# Antibody Fv substitutions against an XRE family transcriptional regulator

The binder, an antibody Fv, covered a patch of helices and adjoining loops on an XRE family transcriptional regulator from Eubacteriales, where hydrophobic side chains lay beside polar and charged ones. Nothing was measured: all structures and outcomes here were computational predictions.

Target sequence: MGRRINEKNAKKHKVNICGEWIKYVRTGHYDKYHPKISQDTLIARLQTRGLMMKRSSLSRIETGCRALTDLEVVYFAEALRVPVTFLYEGTNKQMPKTEDLSSMVAERDEKELE

Starting binder: VH: EVQLVESGGGLVKPGGSLKLSCTASGFTFPPYVMSWVRQTPEKRLEWVAFINGLVGSIYYPDTVKGRFTISRDNAENTLYLQMSSLKSEDTAIYYCARQSSPLLDYWGLGTTLTVSS VL: DIQMTQSPSSLSASLGGRVTITCKASQDIDDELAWYQHKPGKGPRLLIHYADTLQPGIPSRFSGSGSGRDYSFSISNLEPEDVATYYCLQYQQYRSFGAGTKLELK

Residues were numbered sequentially along each chain, not by an antibody scheme. At the outset, heavy-chain CDR-H2 lay against target Gly50, Leu51 and Met52, while CDR-H3 reached target Arg49 and Glu78. Light-chain CDR-L3 covered the target helix around Thr48, and CDR-L1 faced target Arg49 and Arg81. The starting binder served as the first running best.

Mutant 1. With heavy-chain Asn52Gln/Ser57Arg in place, the binder was predicted to underperform the running best by a wide margin. In CDR-H2, Asn52 had hydrogen-bonded to the target's Gly50 backbone and Tyr75, while Ser57 had rested against target Leu51 and Met52 and bonded to the Met52 backbone. No reliable pose emerged. Both replacements were longer and may have crowded this close fit.

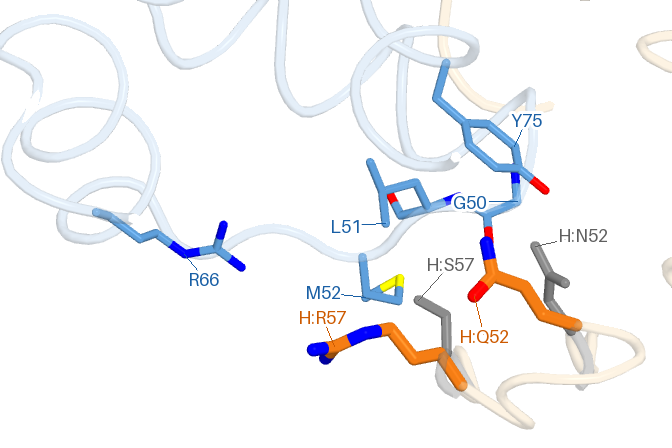
Heavy-chain Asn52Gln/Ser57Arg overlaid on the earlier pose near target Gly50, Leu51, Met52 and Tyr75, with old side chains gray, new ones orange and target residues blue. The close-ups each come from a single predicted structure, whose polar contacts are dashed; only those that persist from model to model count as bonds in the text.

Mutant 2. For the binder carrying light-chain Tyr94Glu, predicted association was disfavored relative to the running best. Tyr94, in CDR-L3, had lain against target Ala44 and Gln47, with backbone hydrogen bonds to Ala44 and Thr48. Glutamate still touched Ala44 and bonded to Thr48 but lost the rest. Heavy-chain Ser101 also lost its bond to target Glu78.

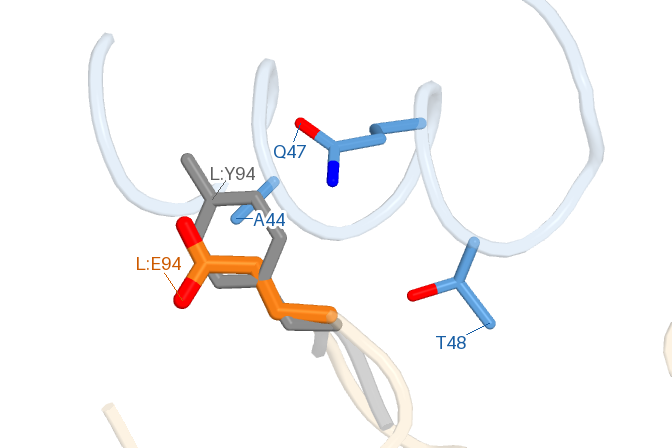
Light-chain Tyr94Glu with target Ala44, Gln47 and Thr48.

Mutant 3. Heavy-chain Phe50Leu/Asn52Asp gave much weaker computed binding. The Phe50 ring in CDR-H2 had covered target Gln47, Gly50 and Met52, and the mutant could not be placed with confidence. Leucine offered less surface, and aspartate lacked the amide that could donate a hydrogen bond to the target backbone. Either might have been responsible.

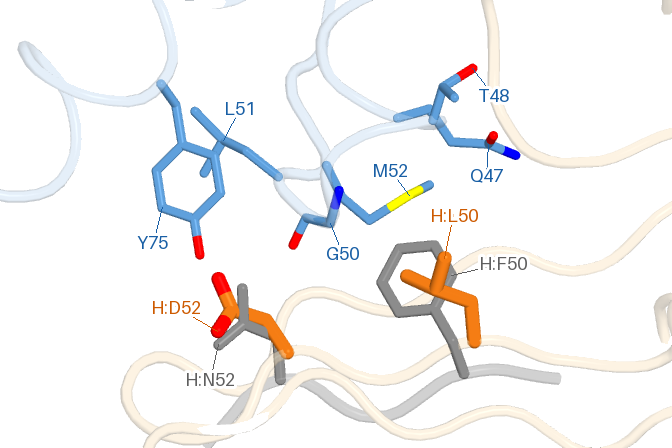
Heavy-chain Phe50Leu/Asn52Asp overlaid on the earlier pose near target Gln47, Gly50, Met52 and Tyr75.

Mutant 4. With heavy-chain Ser101Gly and light-chain Asp30Gln, the binder was predicted to outperform the running best, and both substitutions were carried forward. Ser101, in CDR-H3, had hydrogen-bonded to target Glu78; glycine only grazed target Thr48 and Arg49. In CDR-L1, position 30 traded a salt bridge with target Arg81 for a hydrogen bond to the target's Tyr33 backbone. Heavy-chain Gln99 lost its bond to the target's Arg49 backbone, so the contacts did not readily explain the gain.

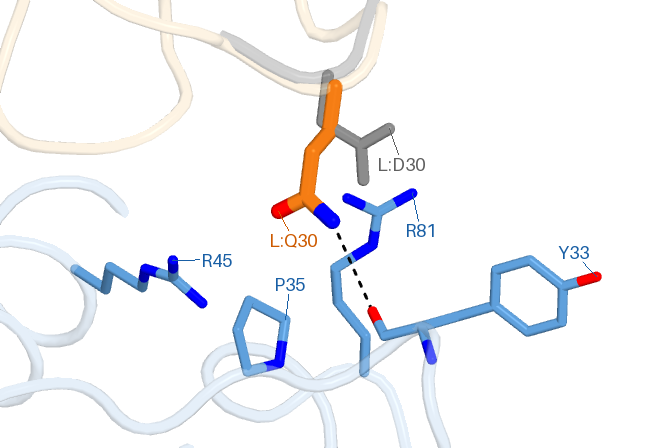
Light-chain Asp30Gln with target Tyr33, Arg45 and Arg81.

Mutant 5. For the binder carrying heavy-chain Asn52Gly, modelled association was strongly disfavored relative to the running best. Glycine removed the side chain that had linked target Gly50 and Tyr75, and no dependable pose remained. As the only change, it suggested that those hydrogen bonds helped anchor CDR-H2.

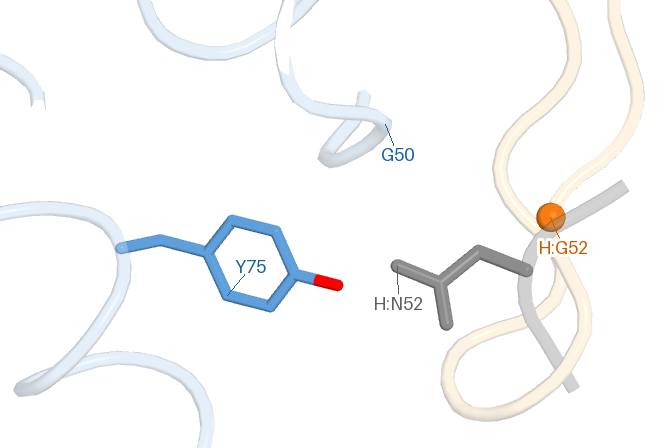
Heavy-chain Asn52Gly with target Gly50 and Tyr75.

Mutant 6. Computed binding for heavy-chain Leu54Ile/Gly101Glu was far weaker. Leu54, in CDR-H2, had only brushed target Leu71, and Gly101 had made similarly slight contact. The mutant's pose was uncertain. A carboxylate at 101 might have been repelled by target Glu78, although the isoleucine's contribution could not be separated.

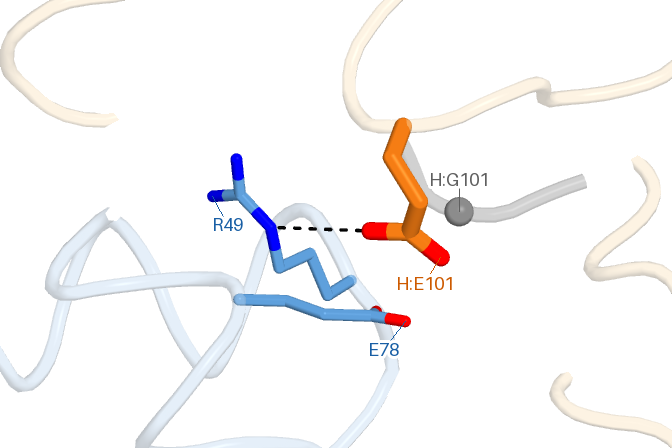
Heavy-chain Gly101Glu with target Arg49 and Glu78.

Mutant 7. With heavy-chain Asn52Gly/Tyr59Asn in place, the binder was predicted to fall short of the running best. Gly52 made no stable contact, and Asn59 merely skimmed target Gln47, where the CDR-H2 tyrosine had covered both Gln47 and Met52. Heavy-chain Phe50 and Ser57 lost contact with target Met52 and Leu51, respectively, while light-chain Glu32 and Gln92 picked up target Arg45 and Thr41. This shift toward the light chain may explain why the loss was milder than with Asn52Gly alone.

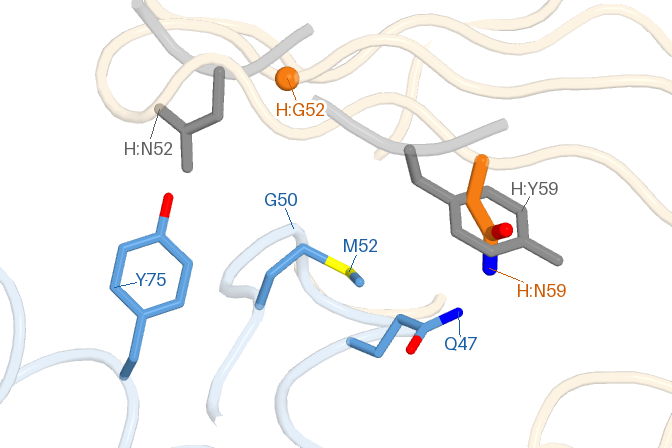
Heavy-chain Asn52Gly/Tyr59Asn with target Gln47, Gly50, Met52 and Tyr75.

Mutant 8. For the binder carrying heavy-chain Pro102Asn and light-chain Arg95His, predicted association was heavily disfavored. Pro102, in CDR-H3, had pressed against target Arg49, and Arg95, in CDR-L3, had touched target Thr48 and hydrogen-bonded to its backbone. No convincing pose was found. Losing proline may have loosened its loop, but the pair did not isolate that effect.

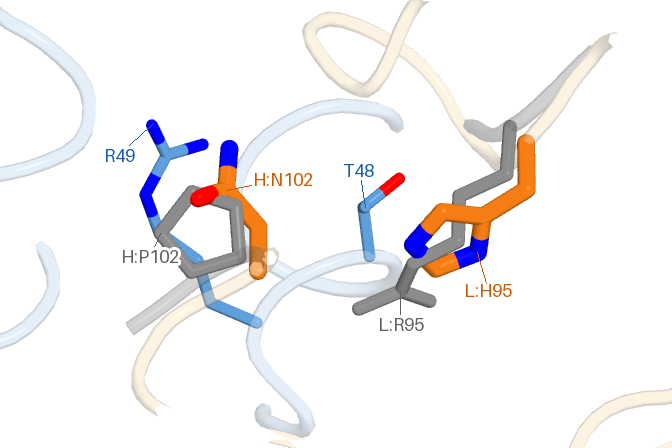
Heavy-chain Pro102Asn and light-chain Arg95His with target Thr48 and Arg49.

Mutant 9. Heavy-chain Phe50Val/Gly101Arg gave weaker computed binding than the running best. Arg101 reached much further than glycine, lying against target Tyr75 and forming a salt bridge with target Glu78. Val50, however, kept none of the ring's contacts with target Gln47, Gly50 and Met52. The new charge pair apparently did not make up for that lost packing.

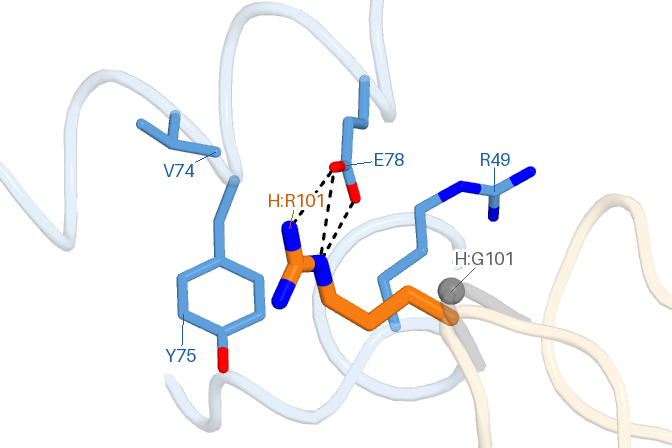
Heavy-chain Gly101Arg with target Arg49, Tyr75 and Glu78.

Mutant 10. With heavy-chain Phe50Asp and light-chain Glu32Ser, the binder was predicted to do far worse than the running best. The pair put a charge where the ring had met a largely nonpolar surface and removed a CDR-L1 salt bridge to target Arg49. Either could have accounted for the lack of a reliable pose.

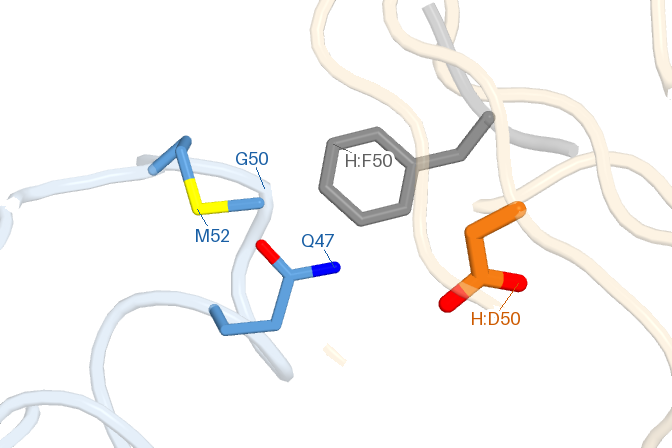
Heavy-chain Phe50Asp with target Gln47, Gly50 and Met52.

Mutant 11. For the binder carrying heavy-chain Ile58Val and light-chain Tyr94Trp, modelled association was less favorable than for the running best. Position 58, in CDR-H2, stayed at the fringe of target Met52. Trp94 retained the contact with target Gln47 and the backbone bond to Thr48 but lost Ala44, perhaps because of its bulk. Heavy-chain Ser57 also slipped off target Leu51.

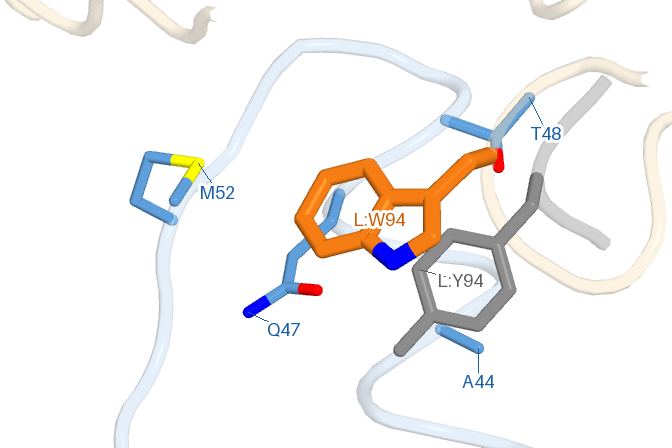
Light-chain Tyr94Trp with target Ala44, Gln47, Thr48 and Met52.

Mutant 12. Light-chain Tyr94Glu gave tighter computed binding and joined the running best. Glutamate replaced the tyrosine's contacts with a hydrogen bond to target Gln47, and the light-chain Tyr91 backbone gained a bond to target Thr48. The same substitution had been unfavorable in mutant 2, before heavy-chain Gly101 and light-chain Gln30 were present. That background may have let CDR-L3 settle differently.

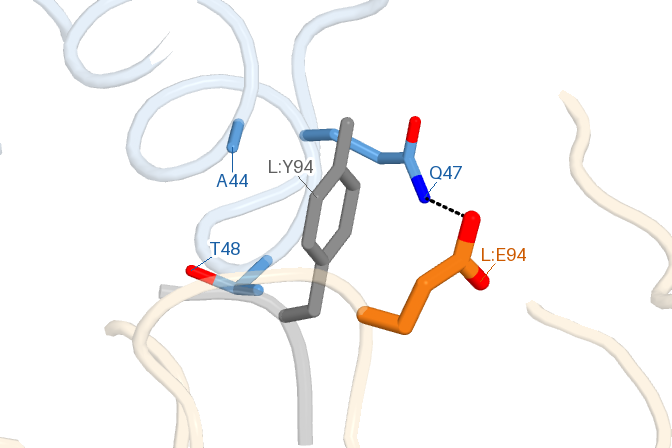
Light-chain Tyr94Glu with target Ala44, Gln47 and Thr48.

Mutant 13. With heavy-chain Phe50Lys in place, the binder was predicted to trail the running best badly. Phe50 had been resting on target Gln47 and Gly50, and lysine yielded no trustworthy pose. This single change, together with the leucine, valine and aspartate mutants, suggested that the exposed backbone around target Gly50 suited a broad, flat, uncharged side chain.

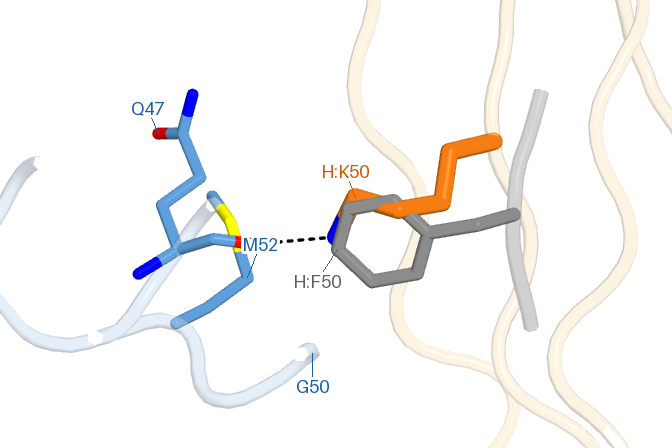
Heavy-chain Phe50Lys with target Gln47, Gly50 and Met52.

Mutant 14. For the binder carrying heavy-chain Gly101Ser and light-chain Arg95His, predicted association was on par with the running best, which was retained. Serine restored the hydrogen bond to target Glu78. His95 still touched target Thr48 but lost the arginine's bond to its backbone, and light-chain Tyr50, in CDR-L2, gained a bond to target Arg81. Histidine's tolerance here pointed toward Pro102Asn as the problem in mutant 8, though the backgrounds differed.

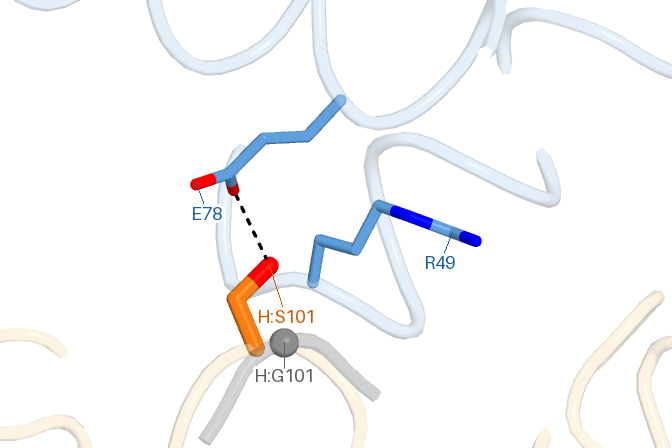
Heavy-chain Gly101Ser with target Arg49 and Glu78.

Mutant 15. Computed binding for heavy-chain Tyr59Asn with light-chain Arg95His was tighter, and both substitutions were kept. Asn59 gave up the tyrosine's contact with target Gln47 but stayed against Met52. His95 again rested on target Thr48 without the hydrogen bond, and light-chain Tyr50 again bonded to target Arg81. Smaller side chains may have eased the fit, but neither was tested alone.

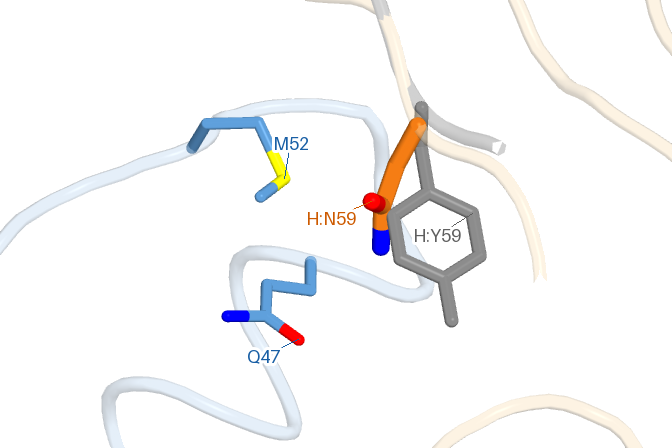
Heavy-chain Tyr59Asn with target Gln47 and Met52.

Mutant 15 was the best design overall, with a confidently modelled interface and far stronger predicted binding than the start. It carried heavy-chain Tyr59Asn/Ser101Gly and light-chain Asp30Gln/Tyr94Glu/Arg95His.

Final binder: VH: EVQLVESGGGLVKPGGSLKLSCTASGFTFPPYVMSWVRQTPEKRLEWVAFINGLVGSINYPDTVKGRFTISRDNAENTLYLQMSSLKSEDTAIYYCARQSGPLLDYWGLGTTLTVSS VL: DIQMTQSPSSLSASLGGRVTITCKASQDIQDELAWYQHKPGKGPRLLIHYADTLQPGIPSRFSGSGSGRDYSFSISNLEPEDVATYYCLQYQQEHSFGAGTKLELK

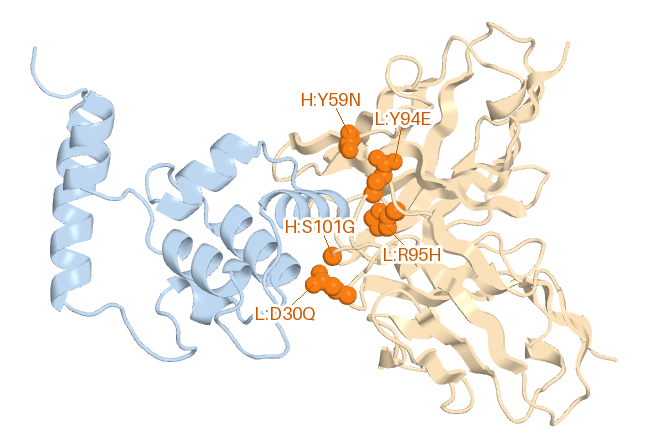
The whole final complex, with the target pale blue, the binder pale orange and side chains that differ from the start as orange spheres.

The predictions most clearly favored an aromatic ring at heavy-chain 50 over target Gly50 and Met52, and a short amide at heavy-chain 52 bridging target Gly50 and Tyr75. Beside these, the final model placed heavy-chain Leu54 and Val55 on the hydrophobic surface around target Leu71, and a small Ser57 against target Met52. Target Thr48 was held by heavy-chain Gln99 and Pro102 and light-chain Tyr91 and His95. The target's arginines met acidic or polar light-chain partners: Glu32 for Arg49 and Arg81, Tyr50 for Arg81, and Gln30 and Gln92 for Arg45.

The predictions also favored compact residues at heavy-chain 59 and 101, though only alongside other changes, and glutamate at light-chain 94 depending on background. They argued most firmly against replacing heavy-chain Phe50 or Asn52. On the weaker evidence of paired substitutions, they discouraged a bulky heavy-chain 57, an acidic heavy-chain 101, tryptophan at light-chain 94, and loss of heavy-chain Pro102 or light-chain Glu32.